Mutating an antibody Fv against a phosphopantetheine binding protein

The starting design is an antibody Fv modelled across the helices and adjoining loops of a phosphopantetheine binding protein from the Terrabacteria group, or possibly one domain of it. All structures and binding effects here are computed predictions, not measurements.

Target: MRDQTVVDVVFEEWRSALGAEHPAEDDDFFAAGGDSQLALQMVSRIERRLDIRFPLEVLFIEGTLGSVLNACEERVSA

Starting design: VH: EVQLEQSGAELMKPGASVKISCKATGYTSTNSPTEWIKQRPGHSLEWIGEILHHDGVAYYNEKVKGKVTFTADASSNTAYMQLSSLTSEDSAVYYCARYHNQQEYWGQGTTLTVSS VL: DIELTQSPATLSVTPGDSVSLSCRASQSVHILLHWYQQKSHESPRLLIKYASQLMSGIPSRFSGSGSGTDFTLSINSVETEDFGVYFCQQSFLRPRTFGGGTKLDIK

Computed backbone of the complex, before any changes:
């Protein structure tokens, strides 16, 4: 079961960055039209909203919305 | 404001173990990882590894496998690095660093001297 | 491990000169390359993150460029406070690695 706060924040920022209305967890950030500047902007907003340090390399190595969700959940404390 | 305060200099004998601490003060969150960096005199910086405070998961440089153990104490917002089986190659300054809210904070460094 | 090769090893300049420092990665690190300054007896200080993003509080005479394997740190009109050693660092893959450094000396 995913953390609902993480889901809400990450989906909102992913939609905002890419213009995707209904993103899926296997969507790839760069394949969906993202670039390095959009990645930095999206990640910066996620970091502020979740109060975490996000490992930006996740986008370049795995690149999927699911991988972003996983990385955020690993860093959000209960 | 955030500060990272490291424990003081250590003079150790070969074969001993030492534990270096890195305490975060003024920090509004305990979620950011602590990274540990080694610098021998006249050498570049060497990444030792990191610990995720959330679940205690640690990632180590393969070069330090079996020598280094990271731990963290959430209640005191303090990370620890233990070095075992000390040799002269472990003589260095050791730094901790944490990235939070678009800033990177470094401890003042802990000098470890291992005399044969 | 990703090797970062910095050049030159030492760069001697007069205050007011403009300089460029090079960092070359053994494989692409995309934009995950960062620049640090270390003055004598001090901890390293992050100057530039993600190839080109100047950290808050760092003078605007510092700039970074590059992506992939070739990166440059530029200092426009060097000041006396800028002398020290500069390191690049990649965060693309573990282990994170640093370059060997470029020492910026007064001529």

Binder residues are marked HC (heavy chain) or LC (light chain), and unmarked residues belong to the target. Numbering is sequential along each chain.

LC H30, I31, L32, Y50, F92 and L93 cover a largely hydrophobic target patch around L40, L56, F60 and I61. The HC meets more polar ground: HC S29, N31 and Q102 hydrogen bond to target D51, the R75 backbone and E47 respectively, while HC P33 and Y99 rest against target R53. Each round mutates the parent, meaning the best design so far, and is compared with it.

Round 1 changes LC R to S at position 96, where the arginine forms a salt bridge with target E57. The variant is predicted to bind more tightly and becomes the parent. The serine makes no lasting contact, but HC N31 gains packing against target I52 and hydrogen bonds to the D51 and S77 backbones. Removing the long side chain may let the Fv settle in a way that outweighs the lost bridge.

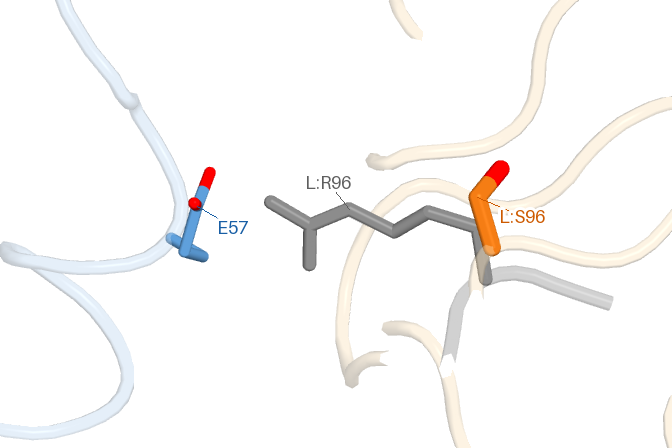
LC R to S at position 96, with the old side chain gray, the new one orange and target E57 blue. Each close-up shows one of several predicted models, with close polar atoms joined by dashes; some don't hold up in repeat predictions, and the text doesn't count them.

Round 2 changes LC I to W at position 31. The isoleucine lies against target S36, L40, L56 and F60. The result is a large predicted loss, and the parent stays. No reliable bound arrangement emerges, so the cause is an inference: an indole, though hydrophobic, may not fit a site that suits a compact aliphatic group.

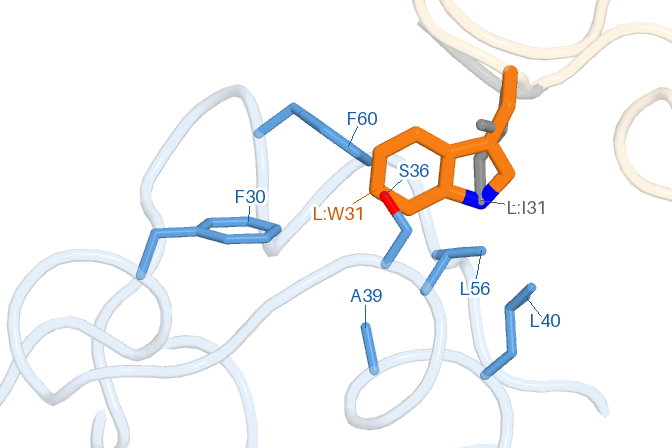
LC I to W at position 31, with target S36, L40, L56 and F60 among the residues drawn.

Round 3 changes HC N to L at position 101, which has no steady contact with the target. The mutation is predicted to be harmless, with no clear benefit, and is not kept. The leucine only grazes target D51, and a carboxylate presumably offers it little to bury.

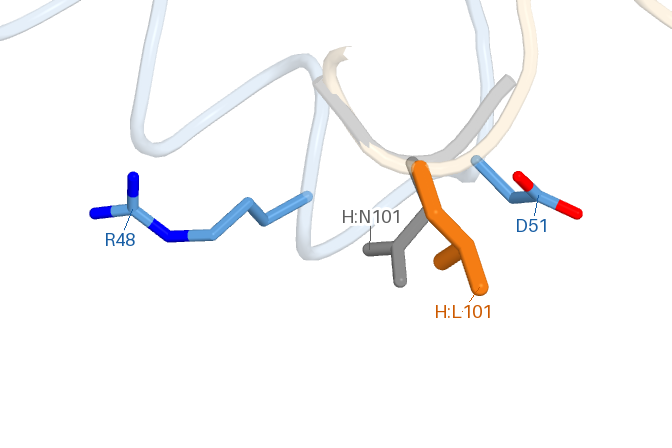
HC N to L at position 101, with target R48 and D51.

Round 4 changes HC Y to W at position 99, where the tyrosine leans on target R53. Predicted binding is about the same, so the tyrosine stays. Tryptophan also lies against R53, suggesting either ring can do that job. Elsewhere, HC Q102 gains contact with target R48 and HC E104 forms a salt bridge with target R53, while HC T30 loses its hydrogen bond to target S77.

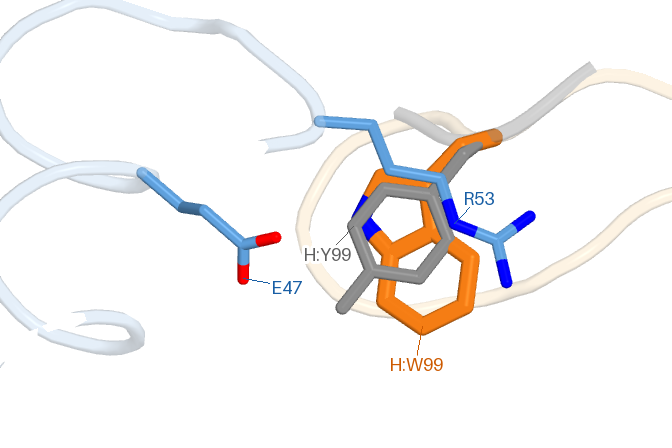
HC Y to W at position 99, with target E47 and R53.

Round 5 changes LC I to N at position 31, the residue touching target S36, L40, L56 and F60. This variant is predicted to bind far more weakly and is dropped. It cannot be placed on the target with confidence. Asparagine is near isoleucine in size, so the likely problem is a polar amide among mostly nonpolar neighbours.

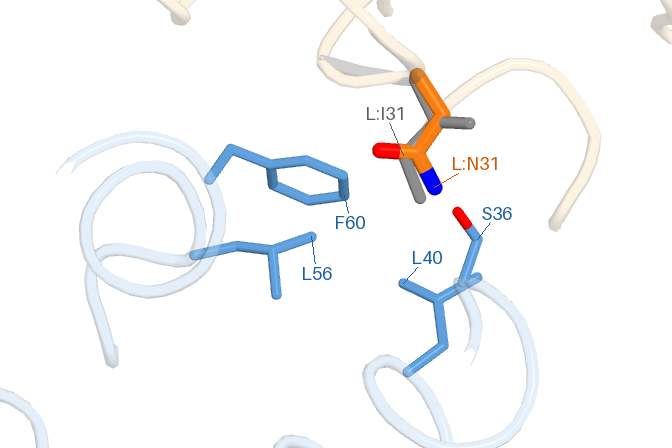
LC I to N at position 31, overlaid on the parent's pose, with target S36, L40, L56 and F60.

Round 6 changes HC L to E at position 52, in CDR-H2, where the leucine makes no consistent target contact. There is a predicted gain, and the mutation is carried forward. The glutamate only brushes target R75. Attraction between opposite charges could help even at a distance, though so light a contact does not settle the cause.

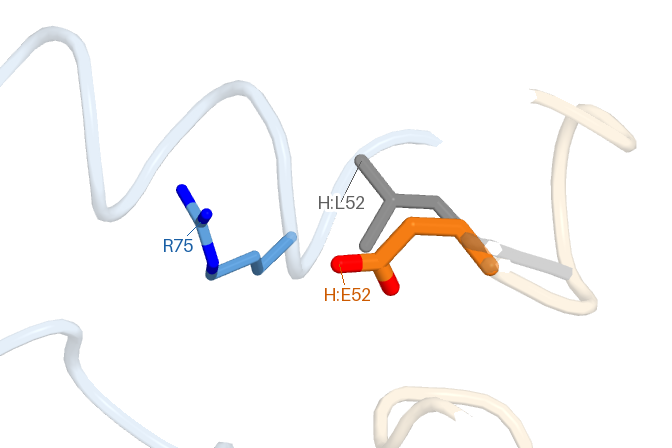
HC L to E at position 52, with target R75.

Round 7 combines HC Y to F at position 27 with HC Y to R at position 99. In this parent, HC Y27 hydrogen bonds to target D51, and HC Y99 hydrogen bonds to target E47 while packing against E47 and R53. The pair is predicted to be very harmful and is discarded. There is no dependable model of the complex. Both hydroxyls disappear and a positive charge may land beside R53, but the effects cannot be separated.

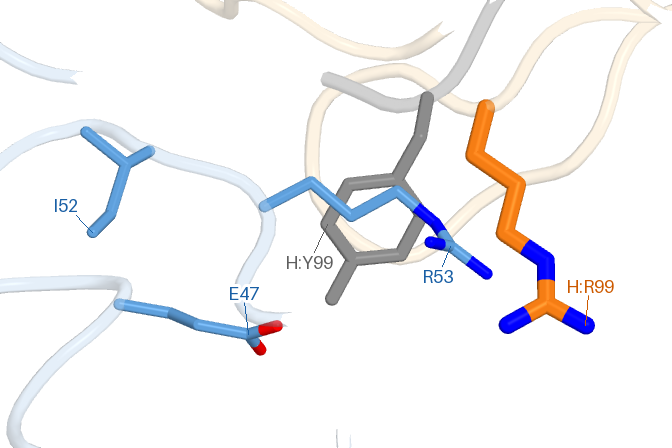
HC Y to R at position 99, with target E47, I52 and R53.

Round 8 repeats HC Y to W at position 99, now in a parent whose tyrosine engages target E47 as well as R53. The variant is predicted to bind more weakly and is not kept. Tryptophan retains R53 but loses E47, and HC H54 picks up target E74. The missing hydrogen bond may explain the difference from round 4, when the tyrosine had none to lose.

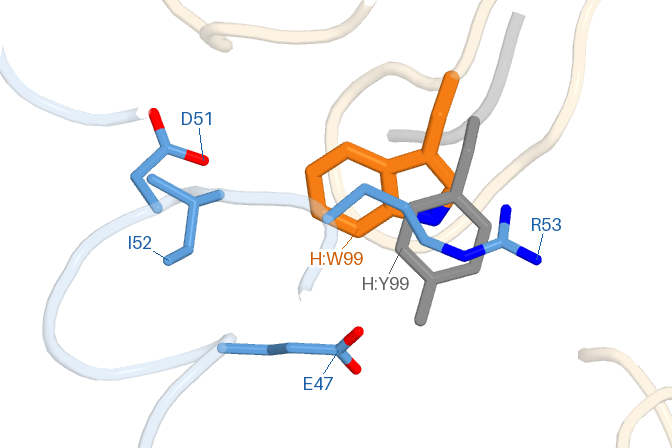
HC Y to W at position 99, with target E47, D51, I52 and R53.

Round 9 changes LC Y to G at position 50, whose ring covers target L40 and L56. A large predicted loss follows, leaving the parent in place. The variant's position on the target is uncertain. Glycine has no side chain, so it probably leaves those leucines uncovered and may also loosen CDR-L2.

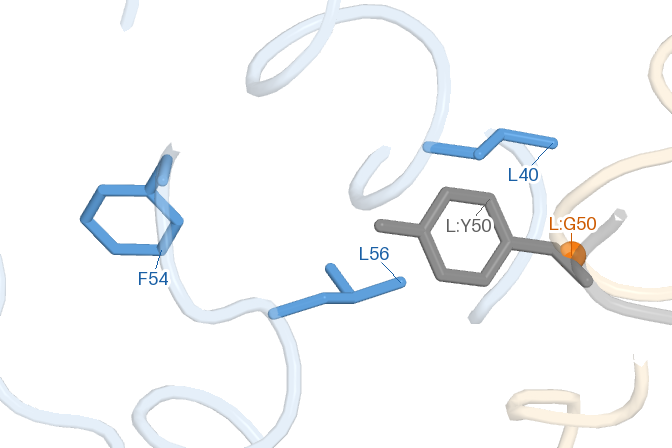
LC Y to G at position 50, with target L40, F54 and L56.

Round 10 changes LC I to R at position 31, again the contact with target S36, L40, L56 and F60. The mutation is predicted to be very harmful and is rejected. No convincing pose is found. Burying a long, charged side chain among leucines and a phenylalanine is likely to be costly.

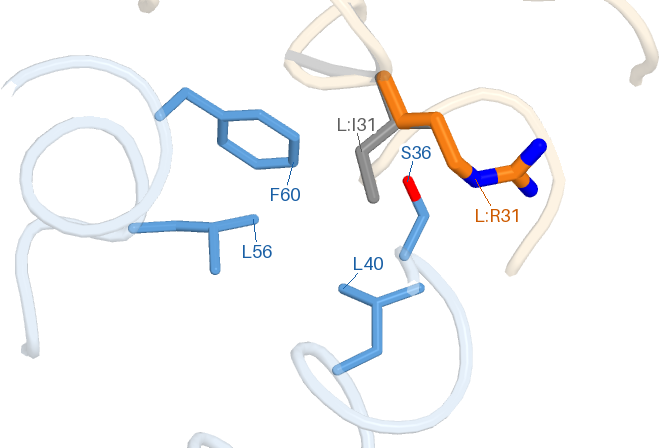
LC I to R at position 31, overlaid on the parent's pose, with target S36, L40, L56 and F60.

Round 11 changes HC S to N at position 29. The serine hydrogen bonds to both the side chain and backbone of target D51. The outcome is a predicted loss, so the serine stays. Asparagine scarcely meets D51, although HC N31 gains a hydrogen bond to the target R75 backbone and HC H54 contacts target E74. The longer amide apparently cannot reproduce the small hydroxyl's geometry.

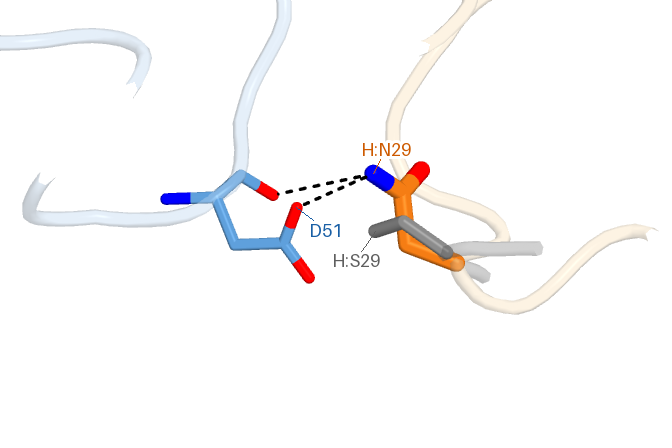
HC S to N at position 29, with target D51.

Round 12 changes HC P to L at position 33, which in this parent only skims target R53. Predicted binding is essentially unchanged, and the proline is retained. Leucine packs more fully against R53, HC H54 reaches target A78, and HC Q102 hydrogen bonds to target S44. However, HC S29 loses a hydrogen bond to target D51 and LC Q53 leaves target L40, so the changes may cancel.

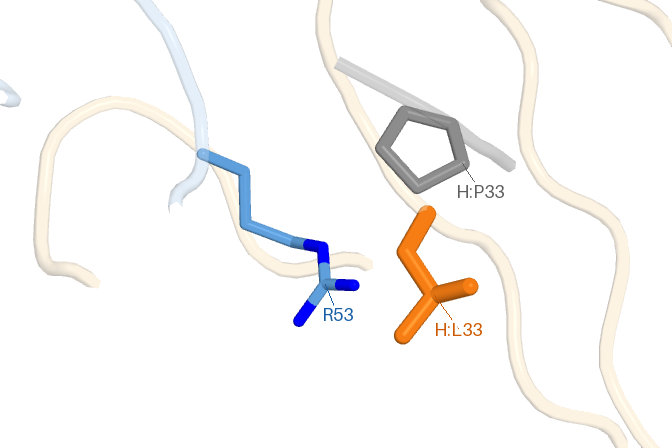
HC P to L at position 33, with target R53.

Round 13 combines LC I to V at position 31 with LC Y to I at position 50. Both original residues touch target L40 and L56, and LC I31 also meets target S36 and F60. The variant is predicted to bind far more weakly and is set aside. Its bound arrangement is unresolved. Both replacements are hydrophobic, which suggests that shape matters too, though neither can be blamed individually.

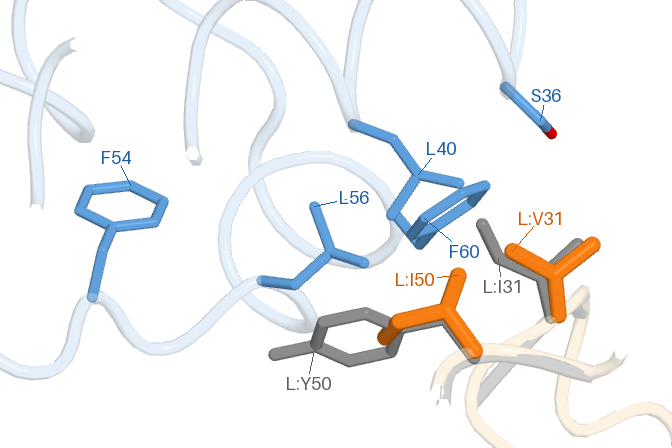
LC I to V at position 31 and Y to I at position 50, overlaid on the parent's pose, with target S36, L40, F54, L56 and F60.

Round 14 combines HC Y to R at position 99 with LC F to Y at position 92. The old tyrosine engages target E47 and R53, and the phenylalanine touches target I61. Together they give a large predicted loss, and neither is kept. HC R99 loses target E47 and sits against the like charge of R53, while LC Y92 contacts target F60 and I61. CDR-H1 also gives up a hydrogen bond to D51 and packing with I52, gaining a bond to the R75 backbone. Repulsion is a plausible cause, consistent with round 7, but neither round isolates the arginine.

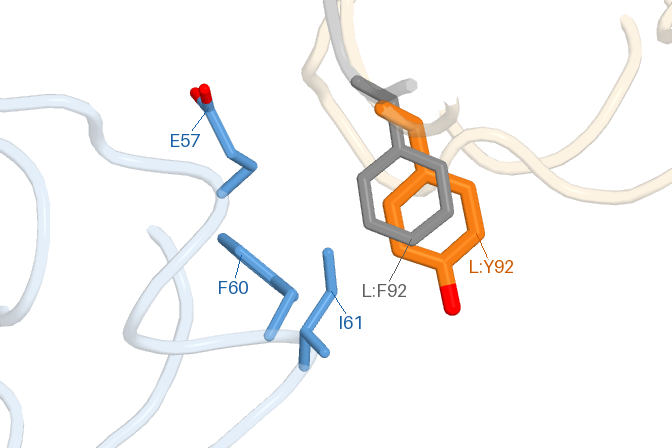
LC F to Y at position 92, with target E57, F60 and I61.

Round 15 combines HC S to Y at position 32 with HC D to N at position 55. Neither original residue has a stable target contact. The pair is predicted to be helpful and joins the parent. HC Y32 lies along target D51, I52 and R53, hydrogen bonding to D51 and the I52 backbone. HC N55 just reaches target E74, and HC H54 gains packing with target R75. The tyrosine may fill unused space, and removing a negative charge near E74 may also help, so the credit belongs to the pair.

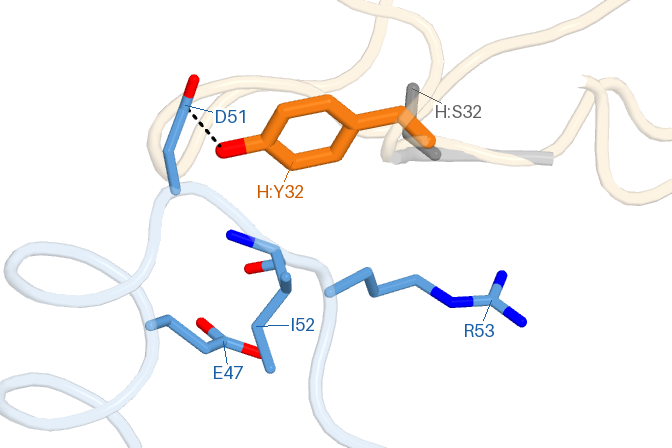
HC S to Y at position 32, with target E47, D51, I52 and R53.

Round 16 changes HC V to K at position 57, a CDR-H2 residue with no persistent target contact. It is predicted to be harmless but brings no gain, so the parent stands. The lysine also finds no partner and probably faces solvent.

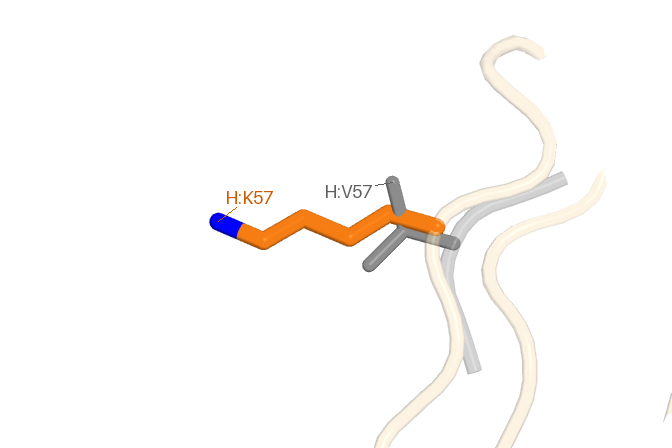
HC V to K at position 57, with no target residue near enough to draw.

Round 17 changes LC L to F at position 32, where the leucine nestles against target L56, E57 and F60. The variant is predicted to bind far more weakly and is dropped. With no trustworthy pose to inspect, a reasonable guess is that the rigid ring is too bulky for the space.

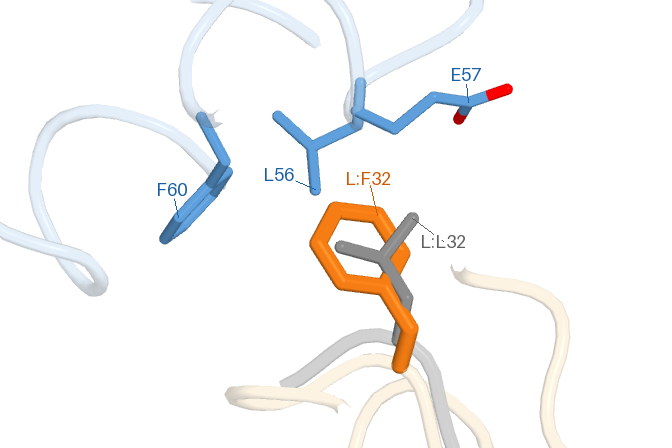
LC L to F at position 32, with target L56, E57 and F60.

The best design is the one from round 15, carrying LC S96 and HC Y32, E52 and N55. It is predicted to bind far more tightly than the start. Its confidently modelled interface includes salt bridges from HC E50 to target R53 and from HC E52 to target R75.

Final design: VH: EVQLEQSGAELMKPGASVKISCKATGYTSTNYPTEWIKQRPGHSLEWIGEIEHHNGVAYYNEKVKGKVTFTADASSNTAYMQLSSLTSEDSAVYYCARYHNQQEYWGQGTTLTVSS VL: DIELTQSPATLSVTPGDSVSLSCRASQSVHILLHWYQQKSHESPRLLIKYASQLMSGIPSRFSGSGSGTDFTLSINSVETEDFGVYFCQQSFLRPSTFGGGTKLDIK

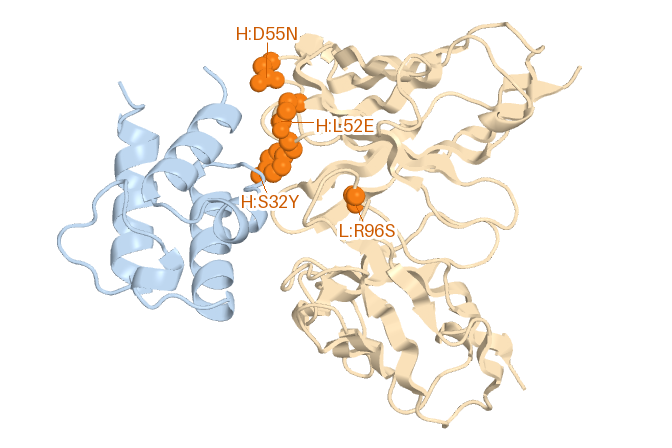
The whole final complex, with the target pale blue, the binder pale orange and side chains that differ from the start as orange spheres.

On the target's L40, L56 and F60 patch, the predictions favor closely fitted nonpolar packing: isoleucine at LC 31, leucine at LC 32 and tyrosine at LC 50. Every variant altering these gives a large predicted loss, whether the replacement is bigger, smaller, polar or charged. At LC 96 they prefer a small serine to arginine, despite the salt bridge given up.

On the polar side, they favor serine at HC 29 for target D51, asparagine at HC 31 for backbone hydrogen bonds, tyrosine at HC 99 against target R53, and glutamate at HC 52 near target R75. Tyrosine at HC 32, along the target's D51 to R53 loop, is favored together with neutral asparagine at HC 55. They argue against replacements that break hydrogen bonds to target D51 or E47 without enough in return and, more tentatively, against a positive charge beside target R53.